Tuning a nanobody against a helix-turn-helix protein

The target was a helix-turn-helix domain protein: MLTLRLNRNILKAVLKQGGITMTQIIVKKEPVTLKTLRAKFDLTQAKAGAKVGVSADVWHNWEKGKTFPNVPQLKKIEEKFDISYDDIIFLTKNNG

The starting binder was a nanobody (VHH): QVQLVESGGGVVQPGRSLRLSCAASGFTSGNGLEGWYRQAPGKQRELVASIYFLYDNTYYADSVKGRFTISRDNSKNTMYLQMNSLKPEDTAVYYCAKLRIFGSRVTDPVWGQGTQVTVSS

The predicted pose of the binder on its target:
Amino acid sequence: MLTLRLNRNILKAVLKQGGITMTQIIVKKEPVTLKTLRAKFDLTQAKAGAKVGVSADVWHNWEKGKTFPNVPQLKKIEEKFDISYDDIIFLTKNNG
Amino acid sequence: QVQLVESGGGVVQPGRSLRLSCAASGFTSGNGLEGWYRQAPGKQRELVASIYFLYDNTYYADSVKGRFTISRDNSKNTMYLQMNSLKPEDTAVYYCAKLRIFGSRVTDPVWGQGTQVTVSS
């Protein structure tokens, strides 16, 4: 059984195995952009788009903050990249 | 169905090196918190090293810092533990484990069956 104690940017998990409590490591978890996510998996925009059923241009526009994934597309991103929506930061246009 | 299989254990002399492998099947990606644990006879299982590939985040127990290196090859969906300068106190069964963290939720860990490492003269 795994018990999780959280703050937003730091995860500390306490693992319980056979009645023995084991302290898990602190993981600094910061949101990533779609560009960073794609680059981490060594994918082109076309290949990343294909993983979630969209064109390279649609994926590109997401990376640039011109458009955003809809709910079904977000679920595909979460599924295909094993990531929560909460861990993705979407760029906004024109950040003054 | 997710499975983890460890390999690379063996009997070695003190000061030598071994590389353990943890091959995963059934995962869609290499994302997640992965780690190596060890358990010597009569002792509690302890965390040796962990890696969260997406965030370039690693952890090492003090007893292995500078001697052990955890890494991951996403193309092979395989995690490694390079163990250098092995000591008799490193003797244990080594287990790999993987869990995923989704926001505030954490999956139950998946464990391998273990691989024996014995360091003796």
């Amino acid at each position: 059984m795994l018990t999780l104690r959280l703050n937003r940017n730091i995860l500390k998990a306490v693992l319980k195995q056979g009645g023995i409590t084991m302290t898990q490591i602190i993981v600094k978890k910061e949101p990533v952009t779609l560009k960073t996510l794609r680059a981490k998996f060594d994918l082109t925009q076309a290949k990343a788009g294909a993983k979630v059923g969209v064109s390279a241009d649609v994926w590109h526009n997401w990376e640039k903050g011109k458009t955003f994934p809809n709910v079904p597309q977000l679920k595909k991103i979460e599924e295909k990249f094993d990531i929560s929506y909460d861990d993705i930061i979407f760029l906004t246009k024109n950040n003054g | 169905q997710v499975q983890l299989v460890e390999s690379g254990g063996g009997v070695v002399q003190p000061g030598r090196s071994l590389r353990l492998s943890c091959a995963a099947s059934g995962f869609t990606s290499g994302n997640g918190l992965e780690g190596w644990y060890r358990q010597a006879p009569g002792k509690q299982r302890e965390l040796v090293a962990s890696i969260y590939f997406l965030y370039d985040n690693t952890y090492y127990a003090d007893s292995v810092k500078g001697r052990f290196t955890i890494s991951r090859d996403n193309s092979k969906n395989t995690m490694y533990l390079q163990m250098n300068s092995l000591k008799p106190e490193d003797t244990a069964v080594y287990y790999c484990a993987k869990l995923r963290i989704f926001g505030s939720r954490v999956t139950d860990p998946v464990w391998g069956q273990g691989t024996q490492v014995t360091v003796s003269s």

In the starting model, the nanobody's CDR2 loop lay against target V27, K29 and K40, while CDR1 and CDR3 converged on target D82. CDR3 and the framework also covered hydrophobic target residues, including L2, L4, L11, L15 and M22. Numbering is sequential along each chain and follows no antibody scheme.

Every structure and binding outcome here was predicted by computer, and none was measured. At each step, a script chose mutations and applied them to the best design so far.

1. F53S+L54Y changed two CDR2 residues that rested on target K40. F53 also hydrogen-bonded to that lysine through its backbone, and L54 reached target I83. The pair underperformed the starting design in silico and was dropped. No reliable binding pose emerged. Serine may have removed useful packing, or tyrosine may have been too bulky for the leucine's place.

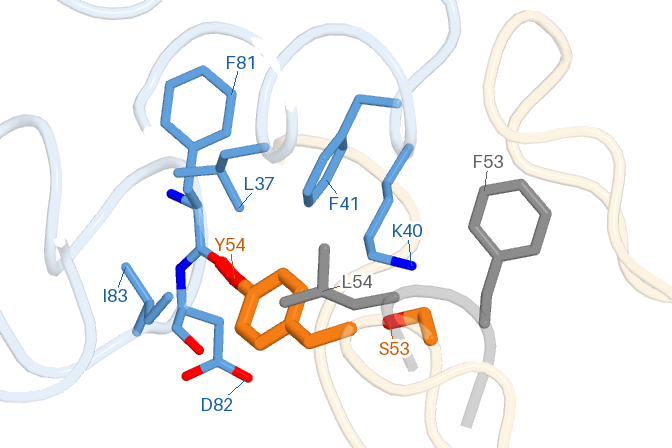
F53S+L54Y is shown with old side chains in gray, new ones in orange and target residues, including K40, F41 and I83, in blue. Each close-up shows one of several predicted models, with close polar atoms joined by dashes; the discussion ignores those that don't recur across predictions.

2. S50R+D56S replaced a CDR2 serine that grazed target I25 and an aspartate that formed a salt bridge with target K40. This variant came out behind in the prediction, and its placement on the target was uncertain. A long, charged arginine could be awkward beside isoleucine, while serine might be too short to reach the lysine.

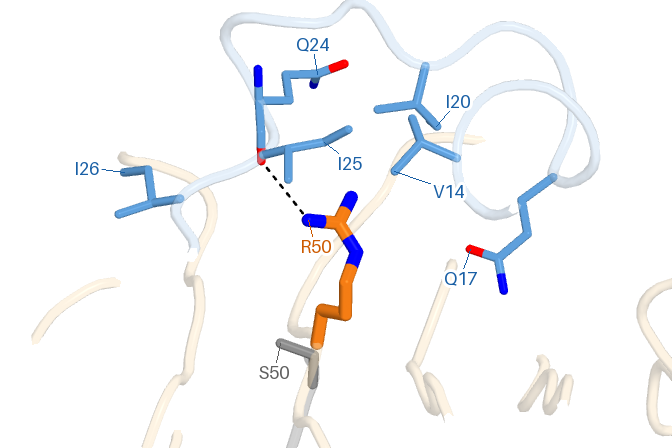
S50R is shown near target Q24, I25 and I26.

3. N57E+L99T altered CDR2's N57, which leaned on target V27, and CDR3's L99, which touched target L2. The prediction was essentially unchanged, so the starting design stayed. E57 kept the packing and added a salt bridge to target K29, but T99 found no steady partner. As the pose shifted, binder Y55 gained a hydrogen bond to the backbone of target E30, while packing on target I20 and I25 disappeared. Gains and losses may have cancelled.

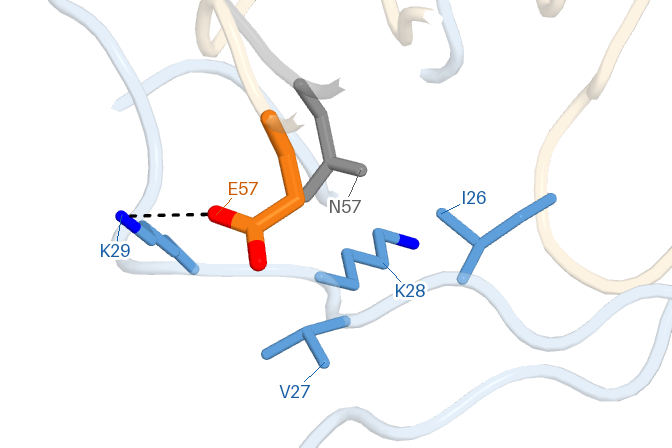
N57E appears beside target I26, V27, K28 and K29.

4. N57L+F102S again replaced the asparagine on target V27, along with a CDR3 phenylalanine that brushed target D82, I83 and S84. It finished about level in silico and was not kept. The nanobody moved, bringing L57 onto target L6 and Y59 onto target K12 while giving up target I20 and I25. It seemed to trade one set of contacts for a comparable one.

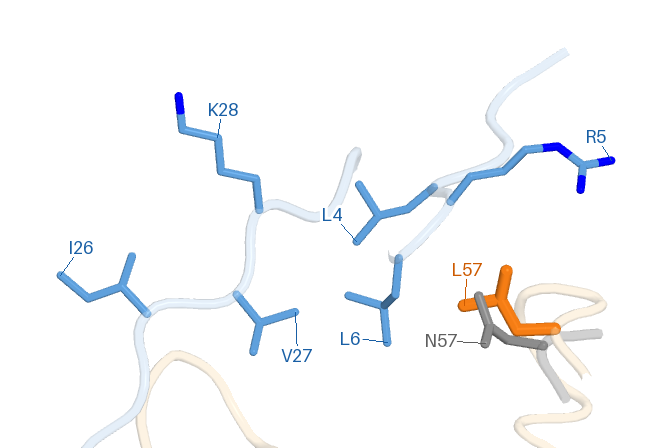
N57L is drawn with target residues including L6 and V27.

5. Y55V exchanged the CDR2 tyrosine lying against target K29 for a small, branched side chain. The mutation was expected to hurt binding and was discarded. There was no trustworthy pose to inspect, but an aromatic ring can cover the hydrocarbon stretch of a lysine, and valine probably lacked that reach.

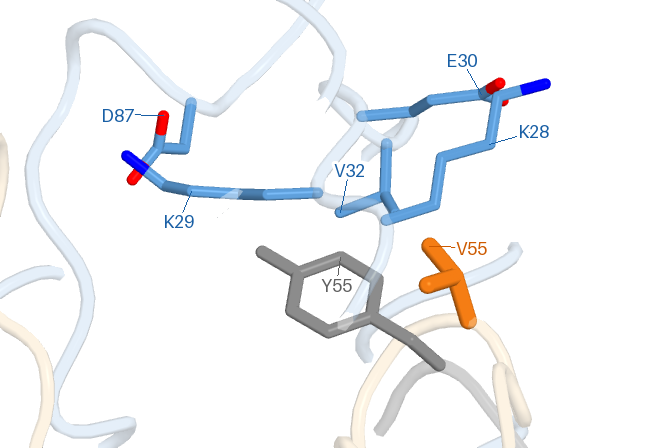
Y55V is shown with target K29, E30 and V32 among its neighbors.

6. N57W+T58I put larger, more hydrophobic residues at adjacent CDR2 positions. N57 had touched target V27, whereas T58 had no consistent target contact. The pair came out ahead in the prediction and became the best design so far. W57 settled against target K29 in a shifted pose that lost packing on target I20 and I25, and I58 made no steady contact. The contacts did not clearly explain the gain, and neither mutation could take sole credit.

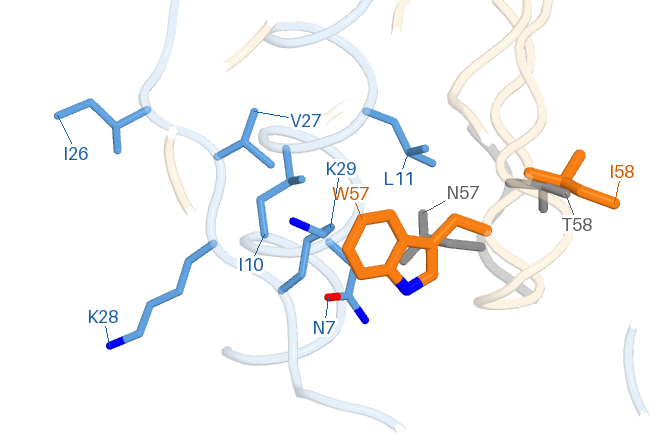
N57W+T58I is pictured with target residues including L11, V27 and K29.

7. E34W+F53Y changed a CDR1 glutamate with no regular target partner and added a hydroxyl to the ring resting on target K40. The variant fell far behind the best design so far in the prediction and could not be placed with confidence. Fitting a bulky tryptophan at the base of CDR1 might have disturbed the neighboring loops, though this step alone could not separate the two mutations.

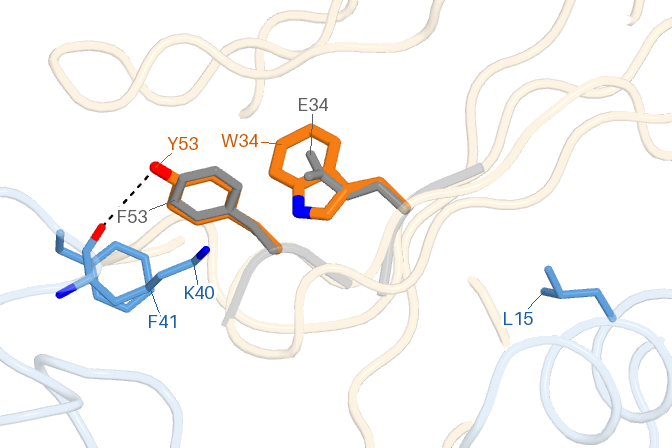
E34W+F53Y appears with target L15, K40 and F41.

8. F53D+I101K put charges in place of two hydrophobic residues: F53, on target K40, and CDR3's I101, which by then lay against target V27 and K29. It underperformed badly in silico, yielding no dependable pose. Both mutations probably sacrificed nonpolar packing, and the new lysine may also have been repelled by target K29.

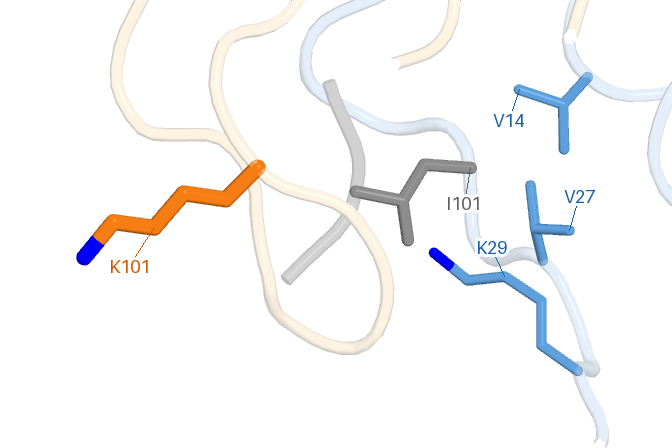
I101K is shown alongside target V14, V27 and K29.

9. D56N+W57N neutralized the aspartate paired with target K40 and returned the tryptophan on target K29 to asparagine. This outperformed the best design so far in silico and was carried forward, with T58I still in place. N56 hydrogen-bonded to target K40, while N57 packed against target V27 and hydrogen-bonded to the backbone of target I26. The pose shifted, restoring binder L33 and L47 to target I25 and binder Y52 to target V27, although binder S29 lost a hydrogen bond to the backbone of target F81. A smaller residue at 57 may have let the loop fit this target strand more closely.

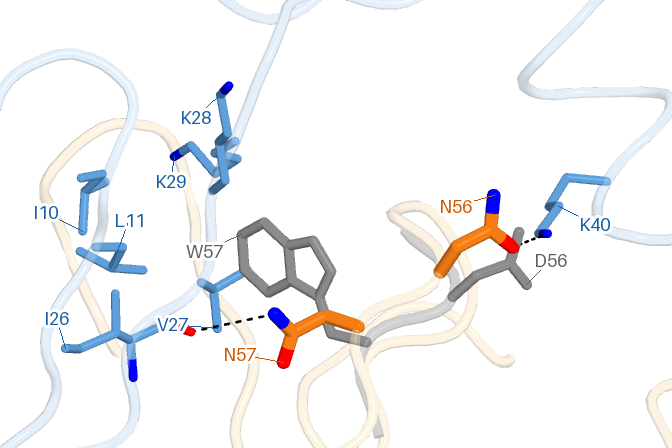
D56N+W57N is drawn with target residues including I26, V27, K29 and K40.

10. S29I+N56P replaced two hydrogen-bonding residues. CDR1's S29 bonded to target D82 and touched target F81, and N56 bonded to target K40. The pair was expected to hurt binding severely, and no convincing pose was found. Neither new side chain can make those hydrogen bonds, and proline may also have distorted CDR2.

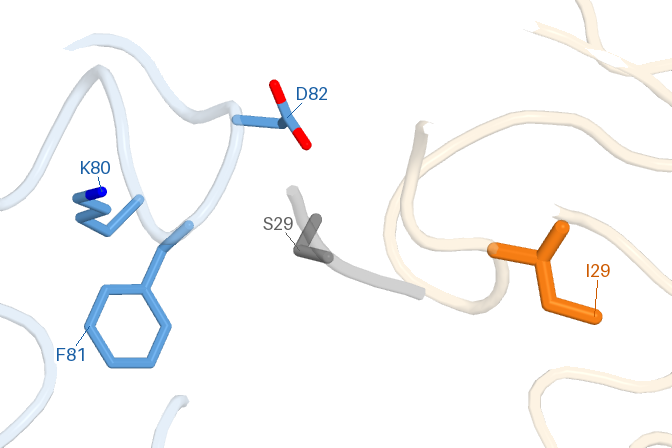
S29I, laid onto the earlier design's pose, is shown by target K80, F81 and D82.

11. Y52G+R100K removed the CDR2 ring on target V27 and swapped the CDR3 arginine that packed and formed a salt bridge with target D82. The prediction put it far behind, with its position on the target unresolved. Glycine could have left a gap and loosened the loop. Lysine kept the charge but lacked arginine's flat, forked tip, which suits a carboxylate, so either change may have been costly.

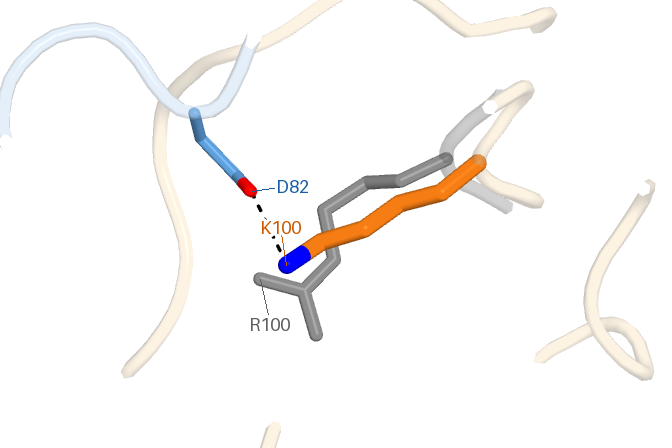
R100K is pictured with target D82.

12. F53Y was tried alone, at a residue that now lay against target K40 and F41 and made a backbone hydrogen bond to the lysine. It was expected to help binding and became the best design so far. Y53 kept both packing partners, though not the hydrogen bond, and binder L54 gained contact with target V32. A subtle reseating of the loop may explain the benefit. The result also pointed to E34W as the likelier problem in step 7, although the surrounding sequence differed.

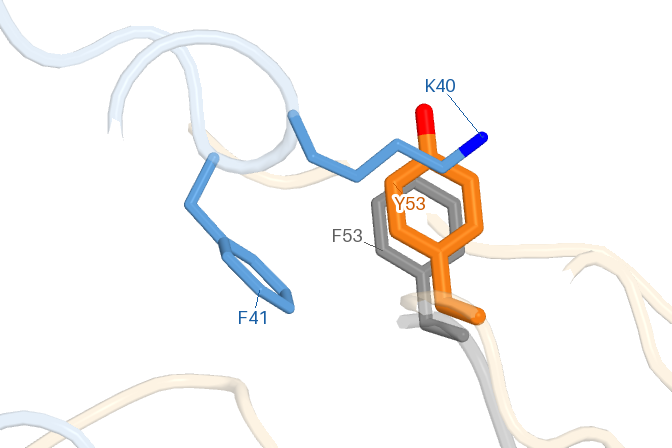
F53Y appears next to target K40 and F41.

13. S50T+R105K made conservative swaps at residues that only skimmed the target, S50 at target I25 and CDR3's R105 at target L4. The prediction hardly moved, and neither was retained. T50 still just grazed its neighbor, and K105 had no lasting contact. These peripheral positions apparently tolerated similar side chains.

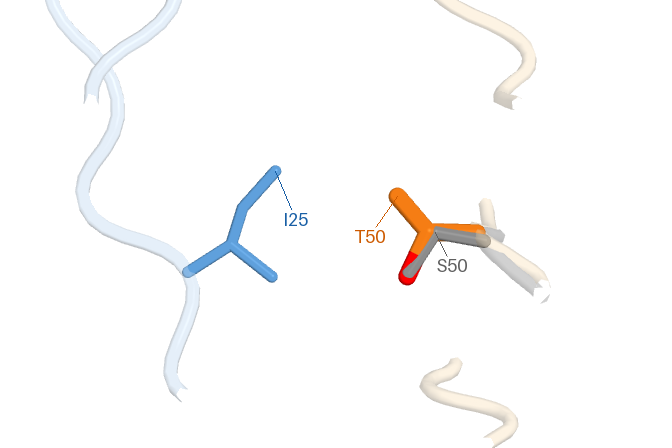
S50T is shown beside target I25.

14. Y53F+N57L took the hydroxyl off the ring on target K40 and F41 and replaced an asparagine that touched target V27 and now hydrogen-bonded to the backbone of target K28. The variant underperformed in silico. F53 kept its packing, but L57 scarcely reached target V27, and in the shifted pose binder L33 and Y52 lost their hold on that strand. Leucine's side chain cannot supply the hydrogen bond, which may have mattered here. However, it had been tolerated in step 4, and undoing F53Y could itself account for the decline.

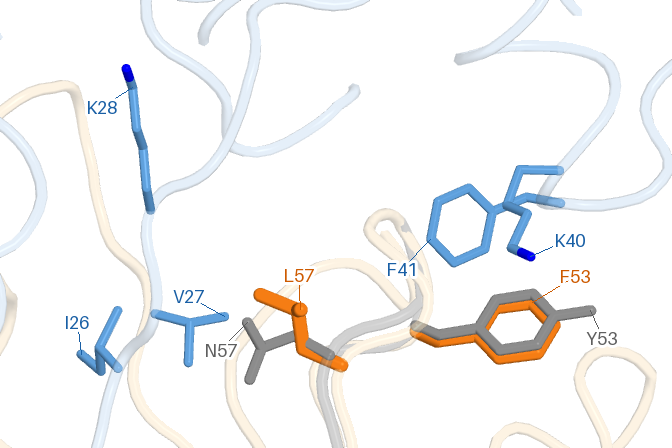
Y53F+N57L is drawn with target I26, V27, K28, K40 and F41.

15. N56D restored a negative charge to the residue hydrogen-bonded to target K40. The two versions came out roughly even in the prediction, so N56 stayed. D56 re-formed the salt bridge, suggesting that a neutral hydrogen bond served about as well here, perhaps because charged groups cost more to pull from water. This also hinted that the gain in step 9 owed more to W57N.

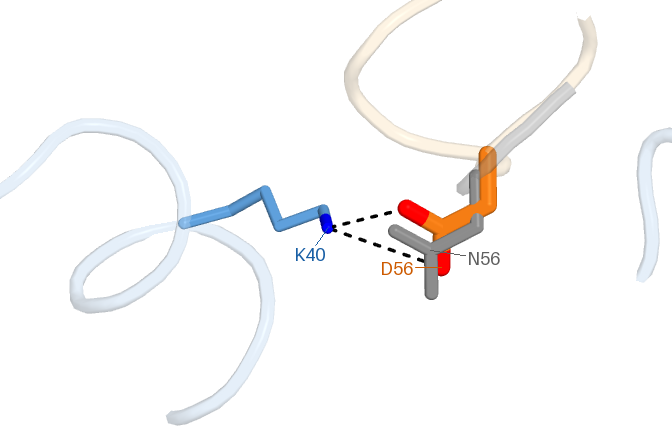
N56D is pictured next to target K40.

16. S29K+Y53M replaced the serine contacting target F81 and D82 and the tyrosine against target K40 and F41. It underperformed by a wide margin in silico and gave no credible pose. Despite the nearby acid, lysine may have been too long for the serine's niche, and flexible methionine may have been a poor substitute for a flat ring.

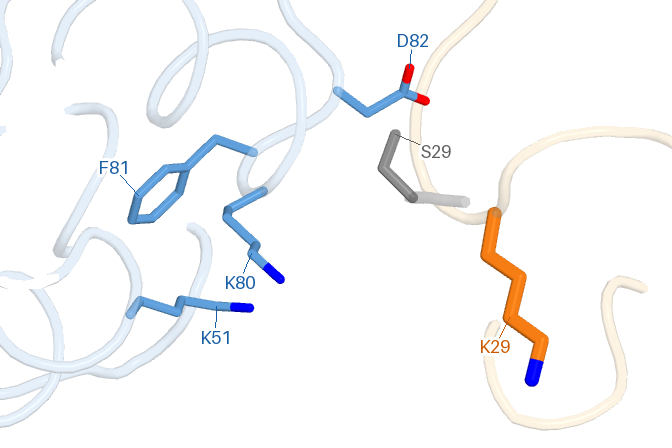
S29K appears with target K51, K80, F81 and D82.

The best design overall came from step 12 and differed from the start by F53Y+D56N+T58I. It came out far ahead of the starting design in the prediction, with moderate confidence in its modelled interface.

Its sequence was: QVQLVESGGGVVQPGRSLRLSCAASGFTSGNGLEGWYRQAPGKQRELVASIYYLYNNIYYADSVKGRFTISRDNSKNTMYLQMNSLKPEDTAVYYCAKLRIFGSRVTDPVWGQGTQVTVSS

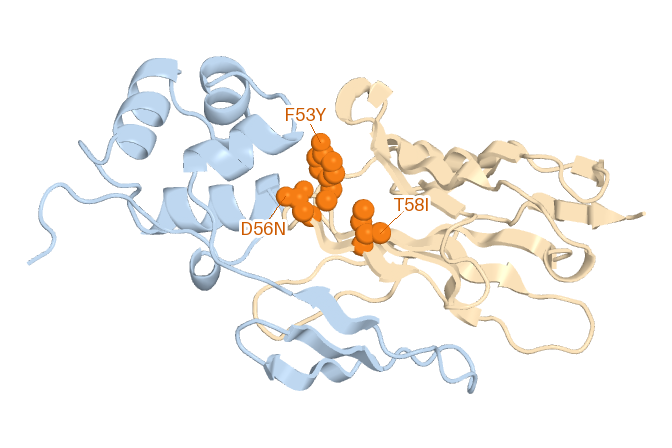
The final complex is shown with the target in pale blue, the binder in pale orange and the side chains of F53Y+D56N+T58I as orange spheres.

Against this target, the predictions favored a CDR2 that combined broad packing with compact polar residues. That meant an aromatic ring at 53, preferably tyrosine, against target K40 and F41, and a tyrosine at 55 against target K29 and V32. Binder Y52 covered target V27, and L54 sat among target V32, L37, K40 and F41, though neither was mutated alone. Asparagine or aspartate at 56 served for target K40, and asparagine at 57 could reach the target's backbone. I58 was retained, but its own contribution was never isolated.

Beyond CDR2, the favored design surrounded target D82 with binder T28, S29, N31 and R100, small polar residues plus an arginine. Binder L99, I101, V106 and W111 supplied hydrophobic cover for target L2, L4, L11, L15 and M22. The predictions argued against shrinking Y55 and, on the weaker evidence of paired mutations, against losing the rings at 52 or 53, adding bulk at 29 or 34, placing arginine at 50 or proline at 56, and replacing R100.